User: A lone arginine sits among the hydrophobic and acidic residues of a site on the flavin reductase like domain-containing protein from Actinoplanes toevensis. What does this surface want from a 94-residue minibinder?

The target sequence is MPWWETILTSYPSTVALVASRTAAGEPVGMLVSSFVAVSQTPPMIGFLAATQSSSYAAISAVGRLTVSIPALDQRPVIRSFGRKTADRFASSDFIASHNGLPRLSEGVAWMDATIIDERTYGDHVLVIAAVDAFGTGRRSEPLMYRHGGYGGFAAPAA

The starting binder is SKKKLTKAEREQRQRNELEILALRAQYRRLAEQYEAGKLTDDELQAFVNRIVELAEKYGVPFDEEELKKLPLEEQMEALKKAKEEIIEKIRERN

This is the structural model for those sequences.
């Protein structure tokens, strides 16, 4: 059993939707399970992108992005987005952020950011971005991912 | 003599440094694609747009129309020079 798949089943991950537009204005985006807060002052965030990701290549070329944190009840939106159809951004679930890039209209939180560093580690690029603007949306439990499915945080049972 | 920076001055210096880091990252991606022979028109235009924006913000002369008349190699050199001038202007405001 591959170590990577063994470890991914052992813990929950974040779900974040990273989106941008090409210079021609076409929306592009990707789902990441690796979203992390990197610095409080100045505000910086990070995530990992596969080196072979064509979506990340497009985002990297413009250097600006928006991150959306989906709510638990947005699981269908996220599953639909994950199918990677040509019209995945046509849904009314997306609006323009302050930087003009697509974000989820009904998510828990969003961040507009500018890439300030990229470094390759094996088969992934660690992306560091400075937060330009941010906000919260619905007061809701965030959507979480665990290998094998999406779920949410529950009140402590133990 | 050493003066303590106000909170606002520290925050502005941090924003200035983040802007420098972003511009350098953007140039590095551009240069890597150029050297690999994989630079697309969209990638070049995205960087040119960024340079035009920053040049206006920081008072650096830059003429996009004159840039586009140059062979690509000379465009890359002009963009590198503009990047360096912009970084200098950002640091002068610290």

Expert: Each trial probes that by altering the best design so far. All structures and binding changes here are computed, with nothing measured in a lab.

User: Is binding tighter or looser after E43D, in the binder's second helix?

Expert: Looser, by prediction, so the starting design stays. Aspartate keeps the negative charge on a shorter side chain. Neither version has a reliable placement on the target, so contacts cannot explain the loss.

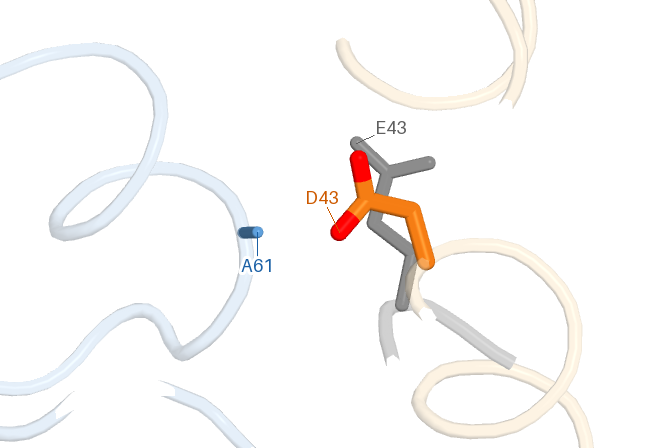
Binder swap E43D is shown with target A61, with the old side chain gray, the new one orange and target residues blue. Throughout, dashed lines are the polar contacts of just the one model drawn; the description keeps to bonds found in a majority of the models.

User: Tell me plainly whether L18S, in the first helix, helps or harms binding.

Expert: It harms predicted binding and is dropped. A hydrophobic side chain becomes small and polar, and less suited to a helix. Either change could matter, but there is no trustworthy pose to inspect.

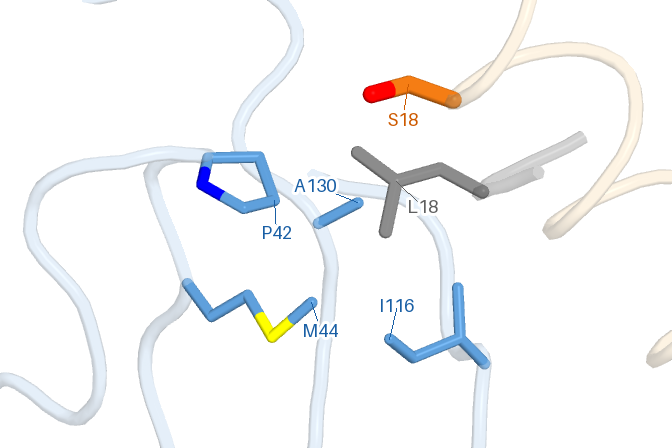
Binder swap L18S is shown with target P42, M44, I116 and A130.

User: Could A25S, R28A and E43D together give the binder a tighter hold?

Expert: No, a looser hold is expected. The first helix gains a hydroxyl and loses a positive charge, while the second has its acid shortened. The docking remains uncertain. E43D fares worse alone too, so the other swaps cannot be judged separately.

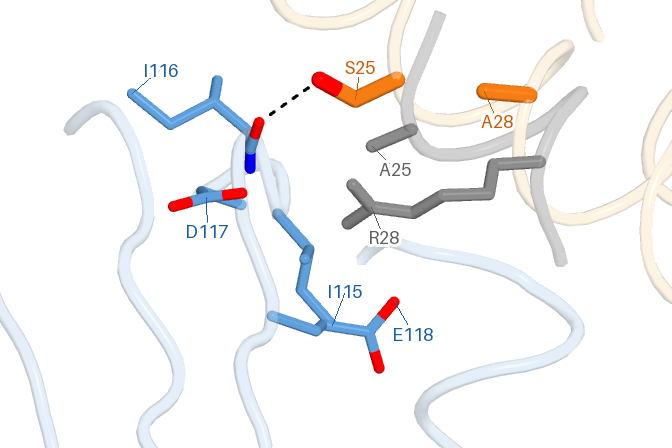
Binder swaps A25S and R28A are shown with target I115, I116, D117 and E118.

User: Is binding impaired by D42L, in the second helix?

Expert: No, it is roughly preserved in the prediction. The original aspartate has no dependable placement, while the leucine rests against target A23. That hydrophobic contact brings no clear advantage, so the swap is not kept.

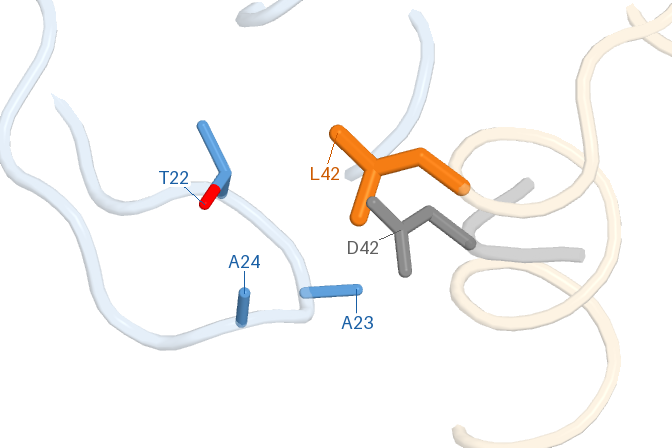
Binder swap D42L is shown with target T22, A23 and A24.

User: Should the L21A variant bind worse than the best design so far?

Expert: No, it is predicted to bind about the same, and L21 stays. Alanine trims hydrophobic bulk from the first helix while still suiting a helical backbone. Neither version settles convincingly onto the target.

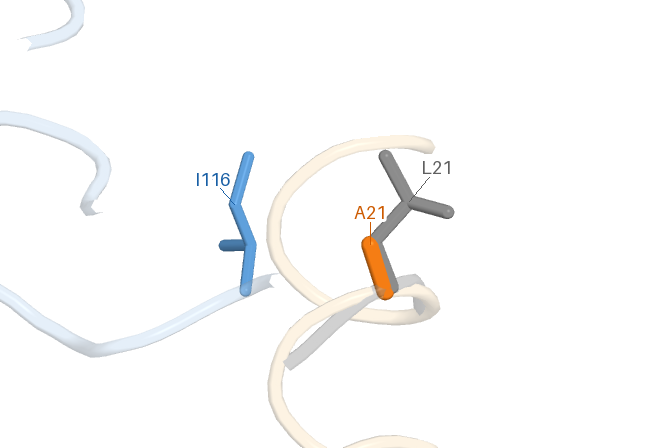
Binder swap L21A is shown with target I116.

User: Should L21P be considered a gain-of-binding variant?

Expert: No, it loses predicted binding and is set aside. There are no reliable contacts to compare. Since alanine is tolerated here, the likely trouble is proline itself, which lacks a backbone hydrogen-bond donor and tends to disrupt helices.

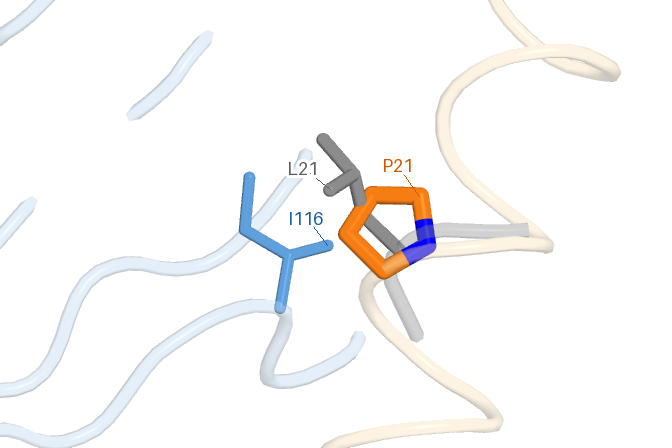
Binder swap L21P is shown with target I116.

User: Does R28Q make binding tighter or looser?

Expert: Looser, as modelled, so R28 stays. Glutamine leaves this first-helix position polar but removes its charge and some reach. With both poses uncertain, I cannot point to a lost partner.

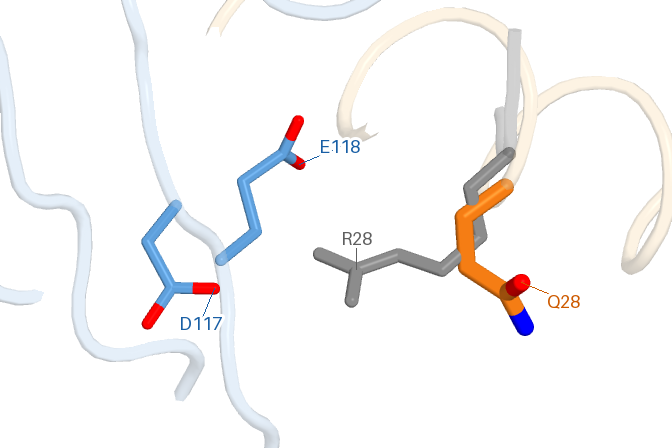
Binder swap R28Q is shown with target D117 and E118.

User: Tell me whether A22I with R28K helps or harms.

Expert: The pair harms computed binding, and the starting design remains. In the first helix, isoleucine adds branched bulk, while lysine keeps arginine's charge with less hydrogen-bonding capacity. No credible pose emerges, and either swap could be responsible.

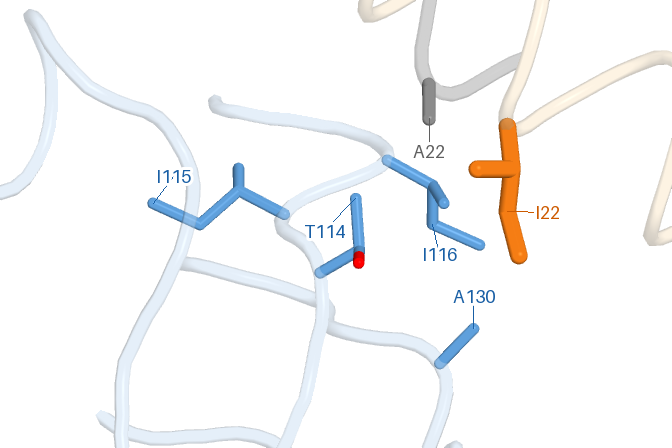
Binder swap A22I is shown with target T114, I115, I116 and A130.

User: Could A25V and Q33R, both in the first helix, tighten the hold?

Expert: Yes, a tighter hold is predicted, and this becomes the best design so far. The binder now has a defined pose, with V25 lying against the target strand at I115, I116, D117 and E118. Binder R33 makes no consistent contact. Valine's extra methyl groups plausibly help seat the helix on that strand, although the trial does not separate the two swaps.

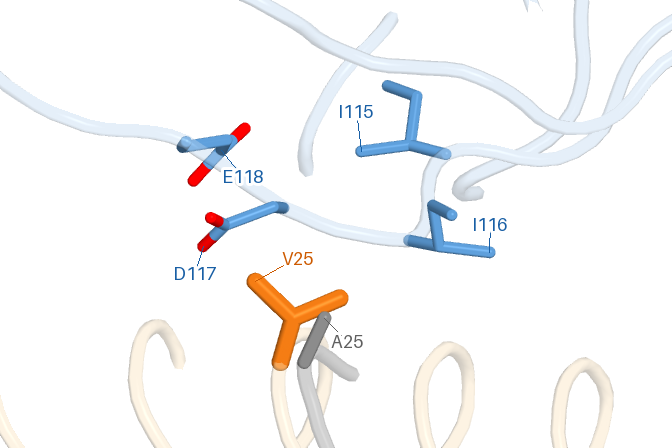
Binder swap A25V is shown with target I115, I116, D117 and E118.

User: Is binding impaired by combining L18I, A46R and E53R?

Expert: Yes, severely in the prediction, and none is kept. Beforehand, binder L18 nestles against target P42, I116 and A130. On the second helix, A46 touches target V62, and E53 forms a salt bridge with the site's arginine, R64. Afterward, the pose is no longer dependable. R53 could repel R64, R46 could crowd V62, and isoleucine's branching could fit poorly, but their shares are unknown.

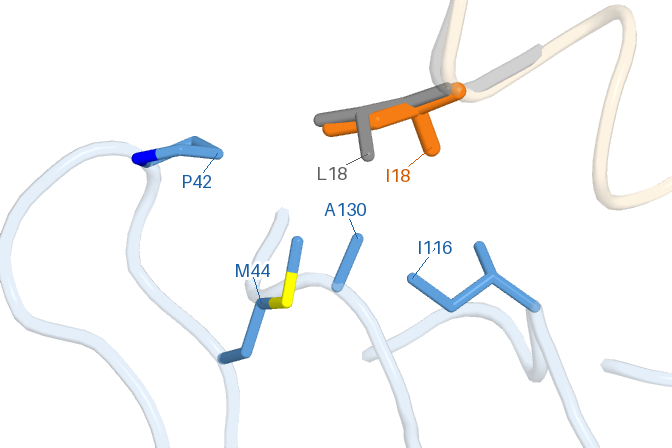
Binder swap L18I is laid onto the earlier design's pose, with target P42, M44, I116 and A130.

User: For deciding what to keep, should a variant with L18F, L54Y and A78T bind worse than the best design so far?

Expert: No, it is predicted to bind far better, and all three swaps carry forward. Binder F18 retains leucine's contacts with target P42, I116 and A130 and also reaches M44. In the second helix, Y54 hydrogen-bonds to target R64, where leucine has no lasting contact. Position 78, in the fourth helix, has no steady partner either way. Fuller coverage of the hydrophobic patch and the new hydrogen bond are both plausible contributors, though neither is tested alone.

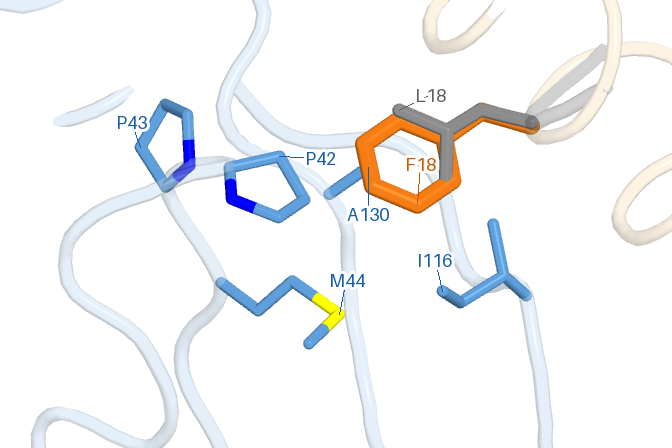
Binder swap L18F is shown with target P42, P43, M44, I116 and A130.

User: Does the combination of E43D, E53D and Y54L count as a gain-of-binding variant?

Expert: No, it loses a great deal of predicted binding and is discarded. Binder D43 only grazes target A61, which E43 packs against. D53 loses the salt bridge to target R64, and L54 loses the hydrogen bond to it. Binder R50 also no longer holds its positive charge near R64, but any relief is evidently insufficient. The losses suggest that reach matters as well as charge along this helix.

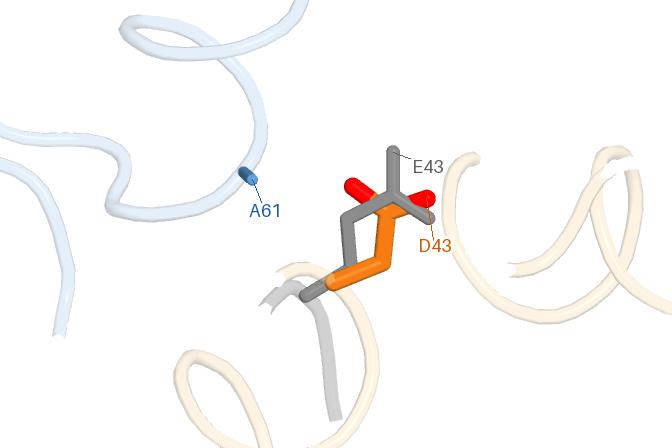
Binder swap E43D is shown with target A61.

User: Tighter or looser after V25I, R28K and R50D?

Expert: Far looser, by prediction, so the best design so far stands. In that design, V25 sits on the target strand, and R28 forms a salt bridge with target D117 and a hydrogen bond to the E118 backbone. Binder R50 hydrogen-bonds to the backbone of target V62 and leans on R64 despite their like charges. The variant cannot be placed reliably. An acid near R64 sounds attractive, but aspartate cannot replace arginine as a hydrogen-bond donor. Extra bulk at 25 or lysine at 28 may also contribute.

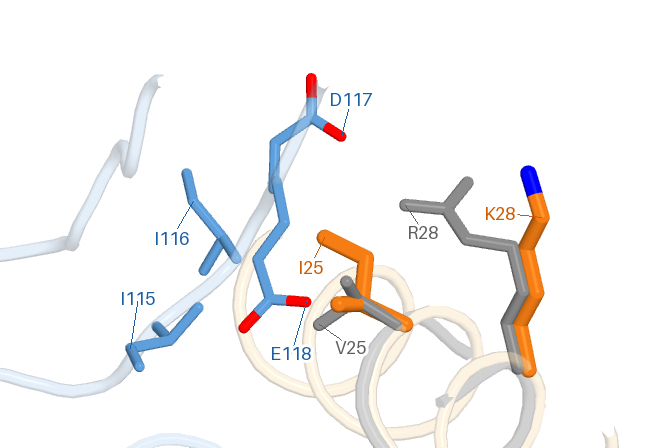
Binder swaps V25I and R28K are laid onto the earlier design's pose, with target I115, I116, D117 and E118.

User: Plainly, does E19D help or harm?

Expert: It helps predicted binding and joins the best design so far. The swap shortens an acidic side chain in the first helix, next to F18. Neither glutamate nor aspartate touches the target consistently, so the contacts leave this gain unexplained.

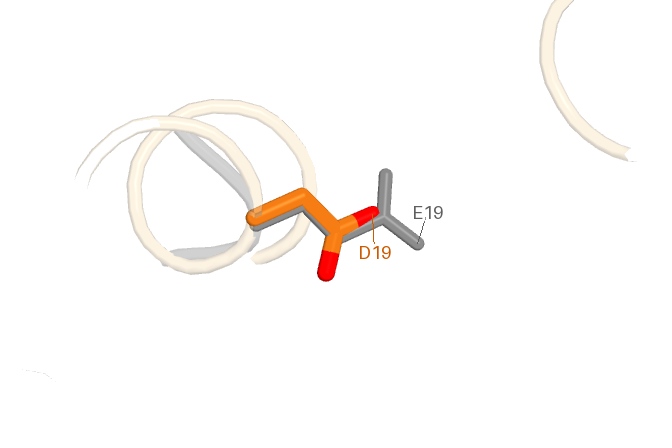
Binder swap E19D is shown, with no target residue close enough to draw.

User: Could F18Y, A22I and R28K give a tighter hold?

Expert: No, a far looser hold is expected, and the swaps are dropped. Before them, binder F18 covers target P42, M44, I116 and A130, A22 just brushes target T114, I115 and I116, and R28 hydrogen-bonds to the target's E118 backbone. After them, the placement becomes uncertain. Tyrosine may push a hydroxyl into a hydrophobic patch, isoleucine may crowd the strand, and lysine may miss the backbone. A22I with R28K also fares worse in the starting design, so F18Y cannot be singled out.

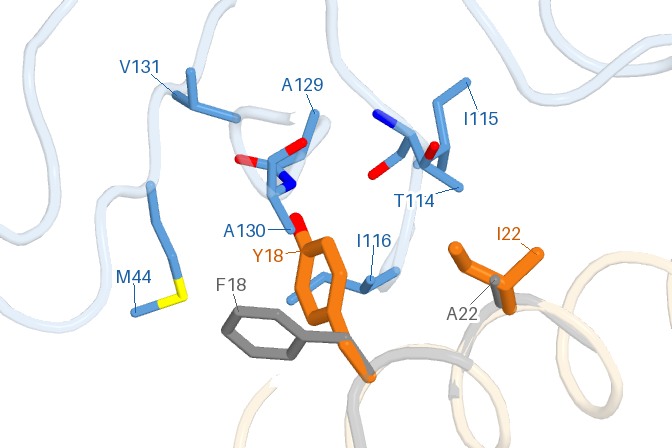
Binder swaps F18Y and A22I are laid onto the earlier design's pose, with target residues including M44, T114, I115, I116 and A130.

User: Which design is best overall?

Expert: The one carrying L18F, E19D, A25V, Q33R, L54Y and A78T. It is predicted to bind far better than the start, with a confidently modelled interface.

Its sequence is SKKKLTKAEREQRQRNEFDILALRVQYRRLAERYEAGKLTDDELQAFVNRIVEYAEKYGVPFDEEELKKLPLEEQMETLKKAKEEIIEKIRERN

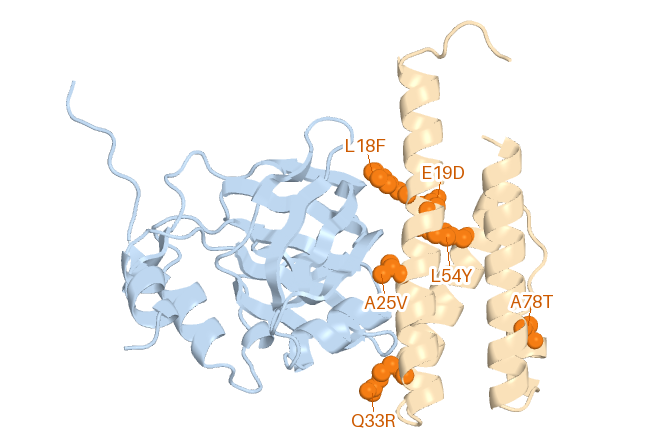
The whole final complex is shown with the target pale blue, the binder pale orange and side chains that differ from the start as orange spheres.

User: So what does this target want from a binder?

Expert: The predictions favor a first helix with a hydrophobic face centred on target I116. Binder F18, L21 and V25 all meet that residue, with the aromatic ring extending to target M44 and the compact valine lying along the strand. Polar side chains surround this face. Binder R15 pairs with target D132 and bonds to the V131 backbone, Q26 bonds to the backbone of target A61 and V62, and R28 to that of target E118. R15 and Q26 are never varied, so their value is inferred from the structure.

On the second helix, the predictions favor a long acid at 53 and tyrosine at 54 to engage target R64, with small A46 and hydrogen-bonding R50 against target V62, and glutamate at 43 reaching target A61. They also prefer aspartate at 19, without an evident contact.

They disfavor serine at 18, proline at 21, glutamine at 28 and aspartate at 43, each tried alone. With less certainty, because the swaps come in groups, they argue against extra bulk at 22 or 46, lysine at 28, and removing the side chains that surround target R64.